# Editing a minibinder against an Rrf2 family transcriptional regulator

Target, an Rrf2 family transcriptional regulator: MLSNSSKYAIKAVLFLALNSKDNKKIMVKDISEPINVPQAYIAKLLQELSKKNIISSSRGPKGGFYLSNANMDNSLMDIINIIDGEKRLQACVLSLEKCNLEKPCPLHELVYPIKTKFIKVLQDRTIKEFSTLIKQGKVFLPF

Starting minibinder: DEEEERQEAMERMIRLMSEFLRRMEERGDDNEALFMRGFMAFFRFLWDGDPEEMRATIREMERLLREV

The two are predicted to dock like this:
Amino acid sequence: MLSNSSKYAIKAVLFLALNSKDNKKIMVKDISEPINVPQAYIAKLLQELSKKNIISSSRGPKGGFYLSNANMDNSLMDIINIIDGEKRLQACVLSLEKCNLEKPCPLHELVYPIKTKFIKVLQDRTIKEFSTLIKQGKVFLPF
Amino acid sequence: DEEEERQEAMERMIRLMSEFLRRMEERGDDNEALFMRGFMAFFRFLWDGDPEEMRATIREMERLLREV
């Protein structure tokens, strides 16, 4: 399964997408409280994402985070890859103990199309698209 | 016996998601919101969570299938 770190990172980034307008920074306290994630924990994740240019930050004692228009074009997979590494989702699905290449697995035919579709959505959909659907009330926040 | 319960939950969710994808393809319409609700339920299930979250997500997918 995906880590809590990736889950919290996605929750924080979607919060920024919904609440960070016109490159207006949001302080870590104002991110951590609404999403109910400890401030020091989420600050570390957001700093890592900022280093990789997934999100943006402002320097100085009043530091904060925001999403630029370019940041909104990133995918949820970009976040997962930075936080957990590129092979985490493959390991999650492939770690079913009853499935291997030499033994028939009743789930094998079901798992492959699901995995393919799931990965494709995470790669192809942008943060902007997810935030738009949430804002329109068409989907709920994932957390 | 917790490992067996996790395996049963994983198998259940895989079967539910497979049926969801099948029904979405059969609809012939492009209902983005309905598809994304199923995707997000499956996504939540894959995350590290407590047993209550896993059970709640299975129930959500079961409800969603009745809508499709």

Every structure and binding effect described here is a computational prediction rather than a measurement.

## Trial 1: A33V

Computationally, the binder carrying A33V binds comparably to the starting design. On the binder's second helix, A33 only grazes target K138, while the larger valine rests against it. The added contact brings no clear benefit, and alanine stays.

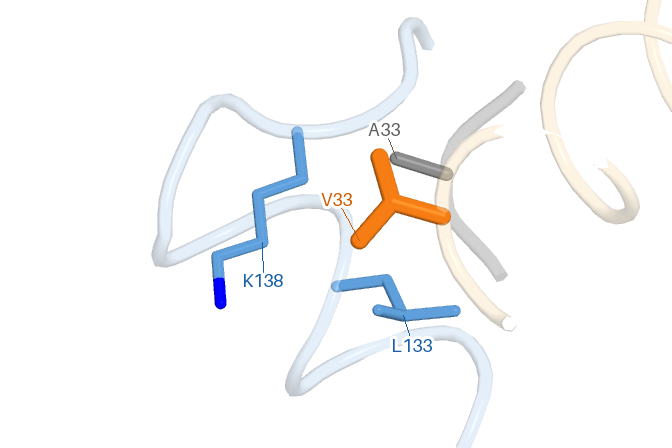
A33V beside target L133 and K138, with the old side chain gray, the new one orange and target residues blue. Throughout, dashed lines are the polar contacts of just the one model drawn; only those that persist from model to model count as bonds in the text.

## Trial 2: F42W

The thing to know about F42W is that it is predicted to weaken the interaction greatly. F42, also on the second helix, lies against target I114 and F118. The tryptophan variant cannot be placed reliably, so its contacts are unknown. The larger ring may simply not fit, and the edit is dropped.

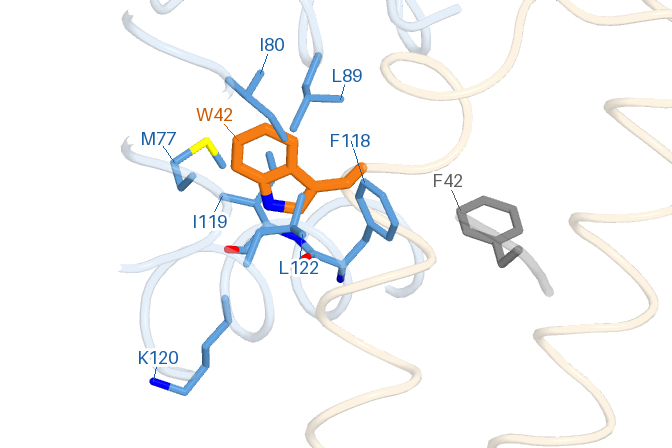
F42W laid onto the earlier design's pose, with target residues including M77, I80, F118 and L122.

## Trial 3: F42V

The short version for F42V: likely worse binding. Valine still reaches target F118 but loses I114. Together with the tryptophan result, this suggests a hydrophobic space of fairly specific size, which phenylalanine fills and valine leaves partly empty. F42 stays.

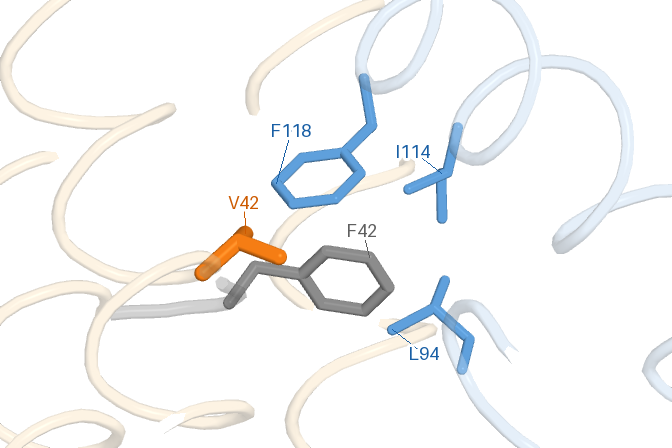
F42V with target L94, I114 and F118.

## Trial 4: E32Q

With E32Q, predicted binding is about level with the best design so far, still the starting sequence. E32, on the second helix, forms a salt bridge with target R125, and neutral glutamine replaces it with a hydrogen bond. A polar partner seems to be enough for this arginine. The edit is not kept.

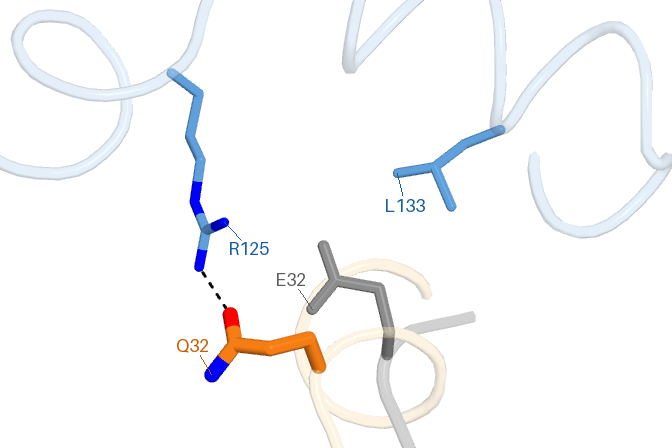
E32Q with target R125 and L133.

## Trial 5: F39M

F39M is predicted to strengthen the interaction. In the middle of the second helix, F39 touches target F118, V121, L122 and F130. Methionine keeps F118 and V121, gives up L122 and F130, and reaches K117, while binder M36 picks up target R125.

Contact with more residues does not always mean a better fit. A flexible, unbranched side chain may settle against this target helix more easily than a rigid ring. F39M is carried forward.

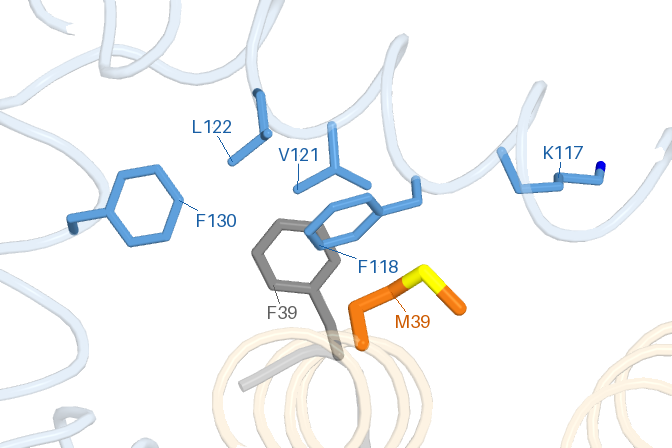
F39M with target K117, F118, V121, L122 and F130.

## Trial 6: W47F

For W47F, the prediction is little change in binding. Near the end of the second helix, W47 contacts target L2, K7, I10, K11 and P142, with a backbone hydrogen bond to K7. Phenylalanine keeps only the contacts with L2 and K7 and adds target F143. Tryptophan's particular contacts therefore look dispensable, but the swap gains nothing and is set aside.

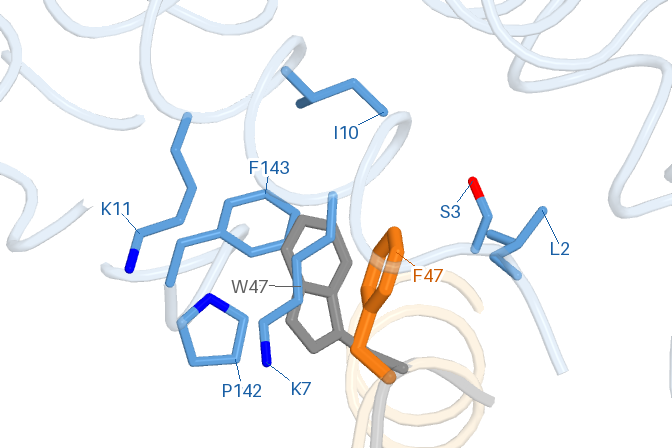
W47F with target residues including L2, K7, I10, K11, P142 and F143.

## Trial 7: Q7R

In the model, the binder carrying Q7R binds about as well as the best design so far. Q7, on the first helix, has no lasting contact with the target. Arginine brings a positive charge near target K98, which could be repulsive, though long side chains at an interface's edge can often turn away. Q7 stays.

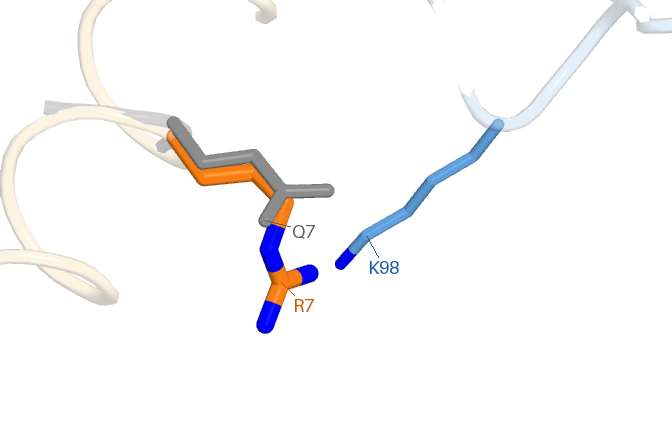
Q7R with target K98.

## Trial 8: E60D

E60D is expected to leave the interaction alone. Position 60 is on the binder's third helix, and neither glutamate nor the shorter aspartate makes steady contact with the target. The edit is not kept.

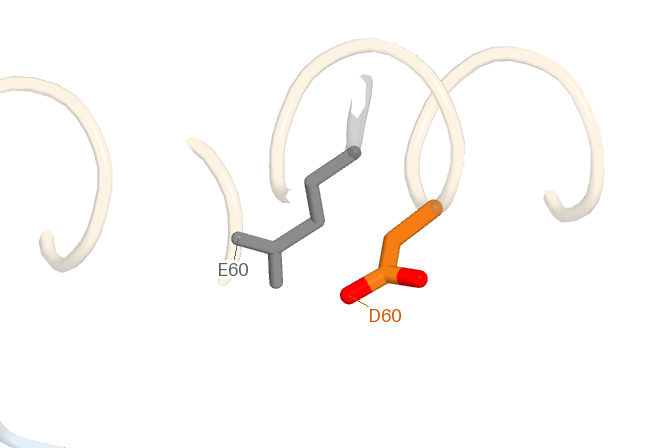
E60D, with no target residue close enough to be drawn.

## Trial 9: F43L

The short version for F43L: likely better binding. F43, on the second helix, touches target L2, F118 and P142, whereas leucine keeps only F118. Other binder residues adjust: A33 meets target K138, R37 meets V139, and M40 trades V139 for P142.

One reading is that the smaller side chain lets the helix settle against the target's C-terminal loop. F43L joins F39M in the best design so far.

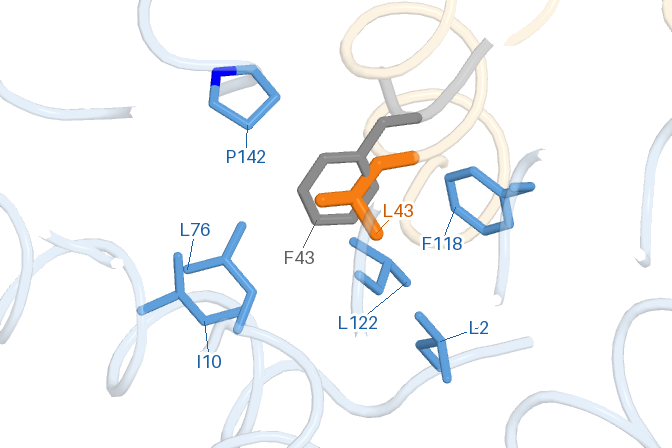
F43L with target L2, I10, L76, F118, L122 and P142.

## Trial 10: F35Y

Computed binding with F35Y is comparable to that of the best design so far. Both rings lie against target V121 from the second helix, and tyrosine's hydroxyl finds no hydrogen-bond partner on the target. The ring seems to do the work, and F35 stays.

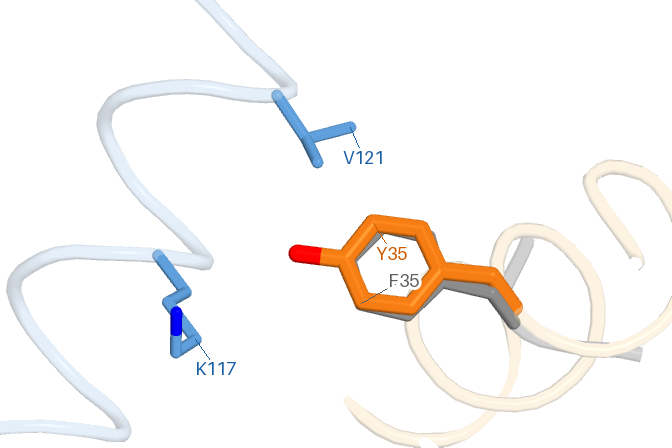
F35Y with target K117 and V121.

## Trial 11: E11A

What E11A does, according to the prediction, is weaken the interaction. E11, on the first helix, rests against target L107, which alanine hardly reaches. Even a charged side chain has a nonpolar stretch that can cover a leucine, and losing that cover is the likely cost. The edit is dropped.

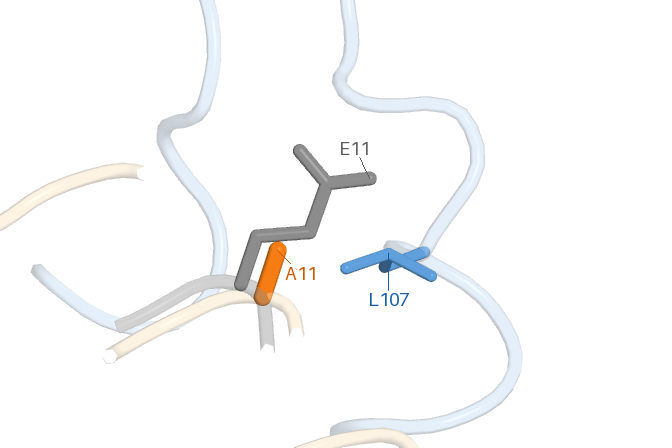
E11A with target L107.

## Trial 12: M40S

The outlook for M40S: likely much worse binding. M40 reaches from the second helix to target F130 and P142. Serine loses both and touches V139 instead. The binder also loses the contacts of A33 and R37 with the C-terminal loop, and a salt bridge between its E25 and target K117. A small polar side chain probably leaves this hydrophobic patch poorly covered. M40 stays.

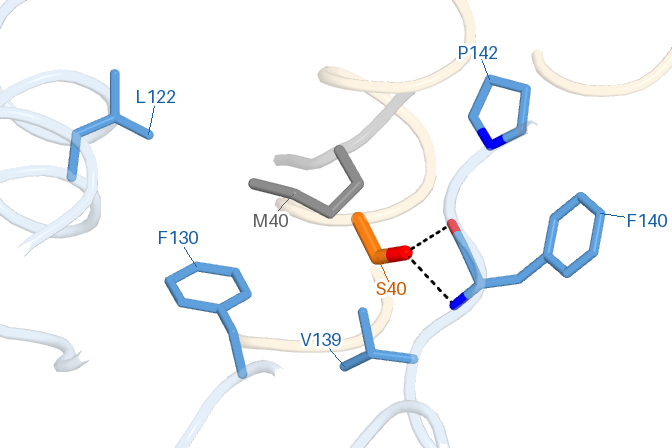
M40S with target L122, F130, V139, F140 and P142.

## Trial 13: W47L

Computationally, the binder carrying W47L compares favorably with the best design so far. In that design, W47 spreads across target L2, S6, K7, I10, P142 and F143, and hydrogen-bonds to S6 and the backbone of S3. Leucine sits more compactly against I10 and the lysines K7 and K11, presumably along their nonpolar stems.

The pose shifts as well. Binder M40 gains target I134 and V139, while the salt bridge from binder E25 is among the contacts lost. Since phenylalanine gave no gain here earlier, the benefit may come from removing aromatic bulk and letting the helix reseat. W47L is carried forward.

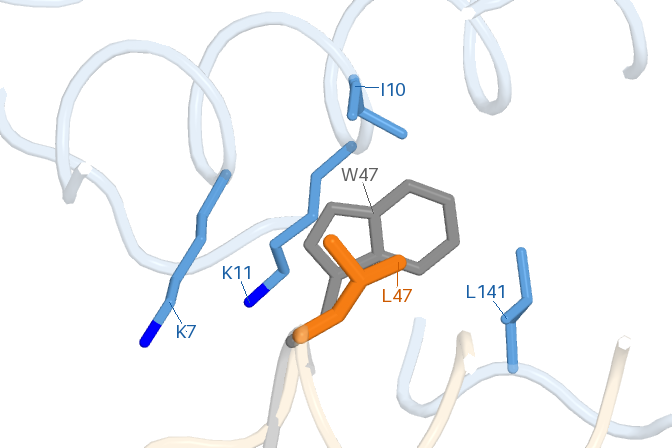
W47L with target K7, I10, K11 and L141, the old binder laid onto the new pose.

## Trial 14: L47Q

L47Q is predicted to weaken the interaction sharply. Glutamine keeps target K7 but loses I10 and K11, and binder M40 loses target I134. Although glutamine is close to leucine in size, its polar amide is probably a poor partner for I10. This site appears to need a hydrophobic residue despite the nearby lysines, and L47 stays.

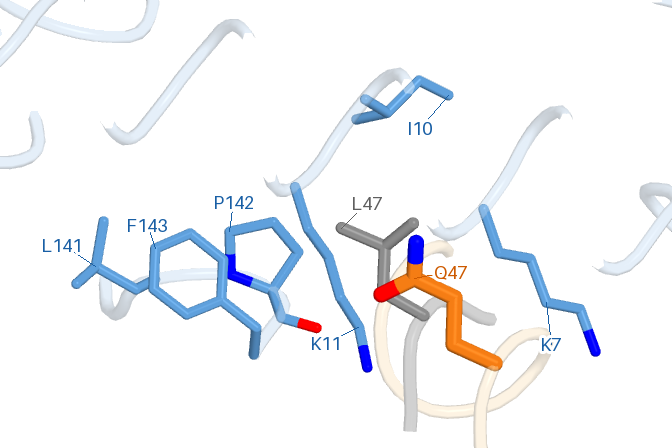
L47Q with target K7, I10, K11, L141, P142 and F143.

## Trial 15: E11R

The short version for E11R: likely no change in binding. Arginine lies against target L107 just as glutamate does. Reversing the charge is tolerated where shortening to alanine was not, which suggests that reach matters more than charge. E11 stays.

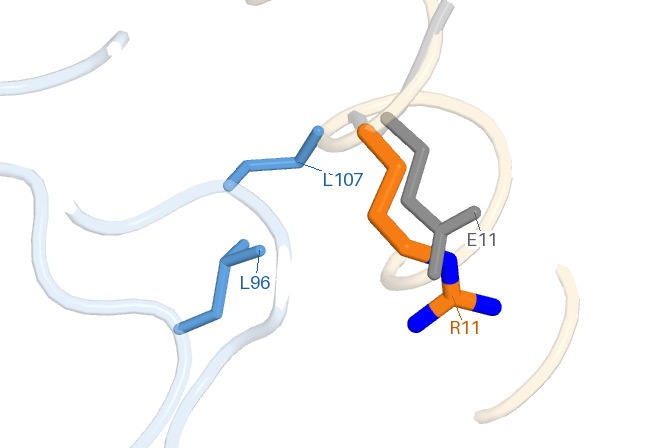
E11R with target L96 and L107.

## Trial 16: M39L

In the model, the binder carrying M39L binds far less well than the best design so far. Leucine touches target F118 and V121 just as methionine does, so its own contacts do not explain the drop. Elsewhere, binder L21 loses target I114, F35 loses V121, and M40 loses I134. A branched side chain may nudge the helix out of place, consistent with methionine also outperforming the rigid phenylalanine. M39 stays.

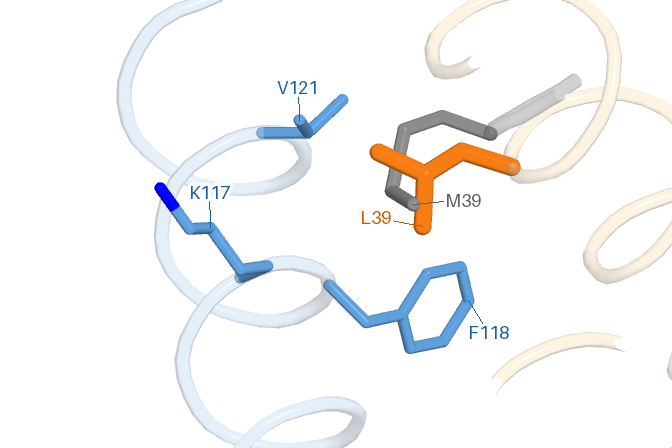
M39L with target K117, F118 and V121.

## The resulting design

The best design overall carries F39M, F43L and W47L. It is predicted to bind far better than the starting design, and its interface is modelled with confidence.

Final sequence: DEEEERQEAMERMIRLMSEFLRRMEERGDDNEALFMRGMMAFLRFLLDGDPEEMRATIREMERLLREV

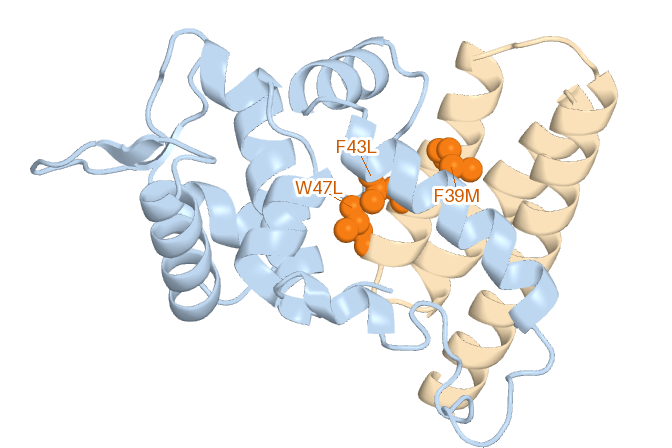
The final complex, with the target pale blue, the binder pale orange and the side chains that differ from the start as orange spheres.

## What this target wants from a binder

The predictions favor a closely fitted hydrophobic face on the binder's second helix. Around target F118, they favor flexible methionine at binder position 39, phenylalanine at 42 and leucine at 43. Position 40 does well with a long nonpolar side chain, which in the final design covers target F130, L133, I134 and V139. Position 47 does best with leucine against target K7, I10 and K11.

On the first helix, position 11 appears to need enough length to reach target L107, with either charge. Binder M10, I14, M17, S18 and L21 cover the target from L96 to K117, although these were never edited, nor were the second helix's M36, R44 and L46. Binder positions 7, 32, 33, 35 and 60 tolerate the substitutions tried.

The predictions argue against polar replacements at 40 and 47, alanine at 11, leucine at 39, and either tryptophan or valine at 42. They also caution against assuming that a large aromatic ring is best: at 39, 43 and 47, the right slimmer hydrophobic side chain is predicted to bind better.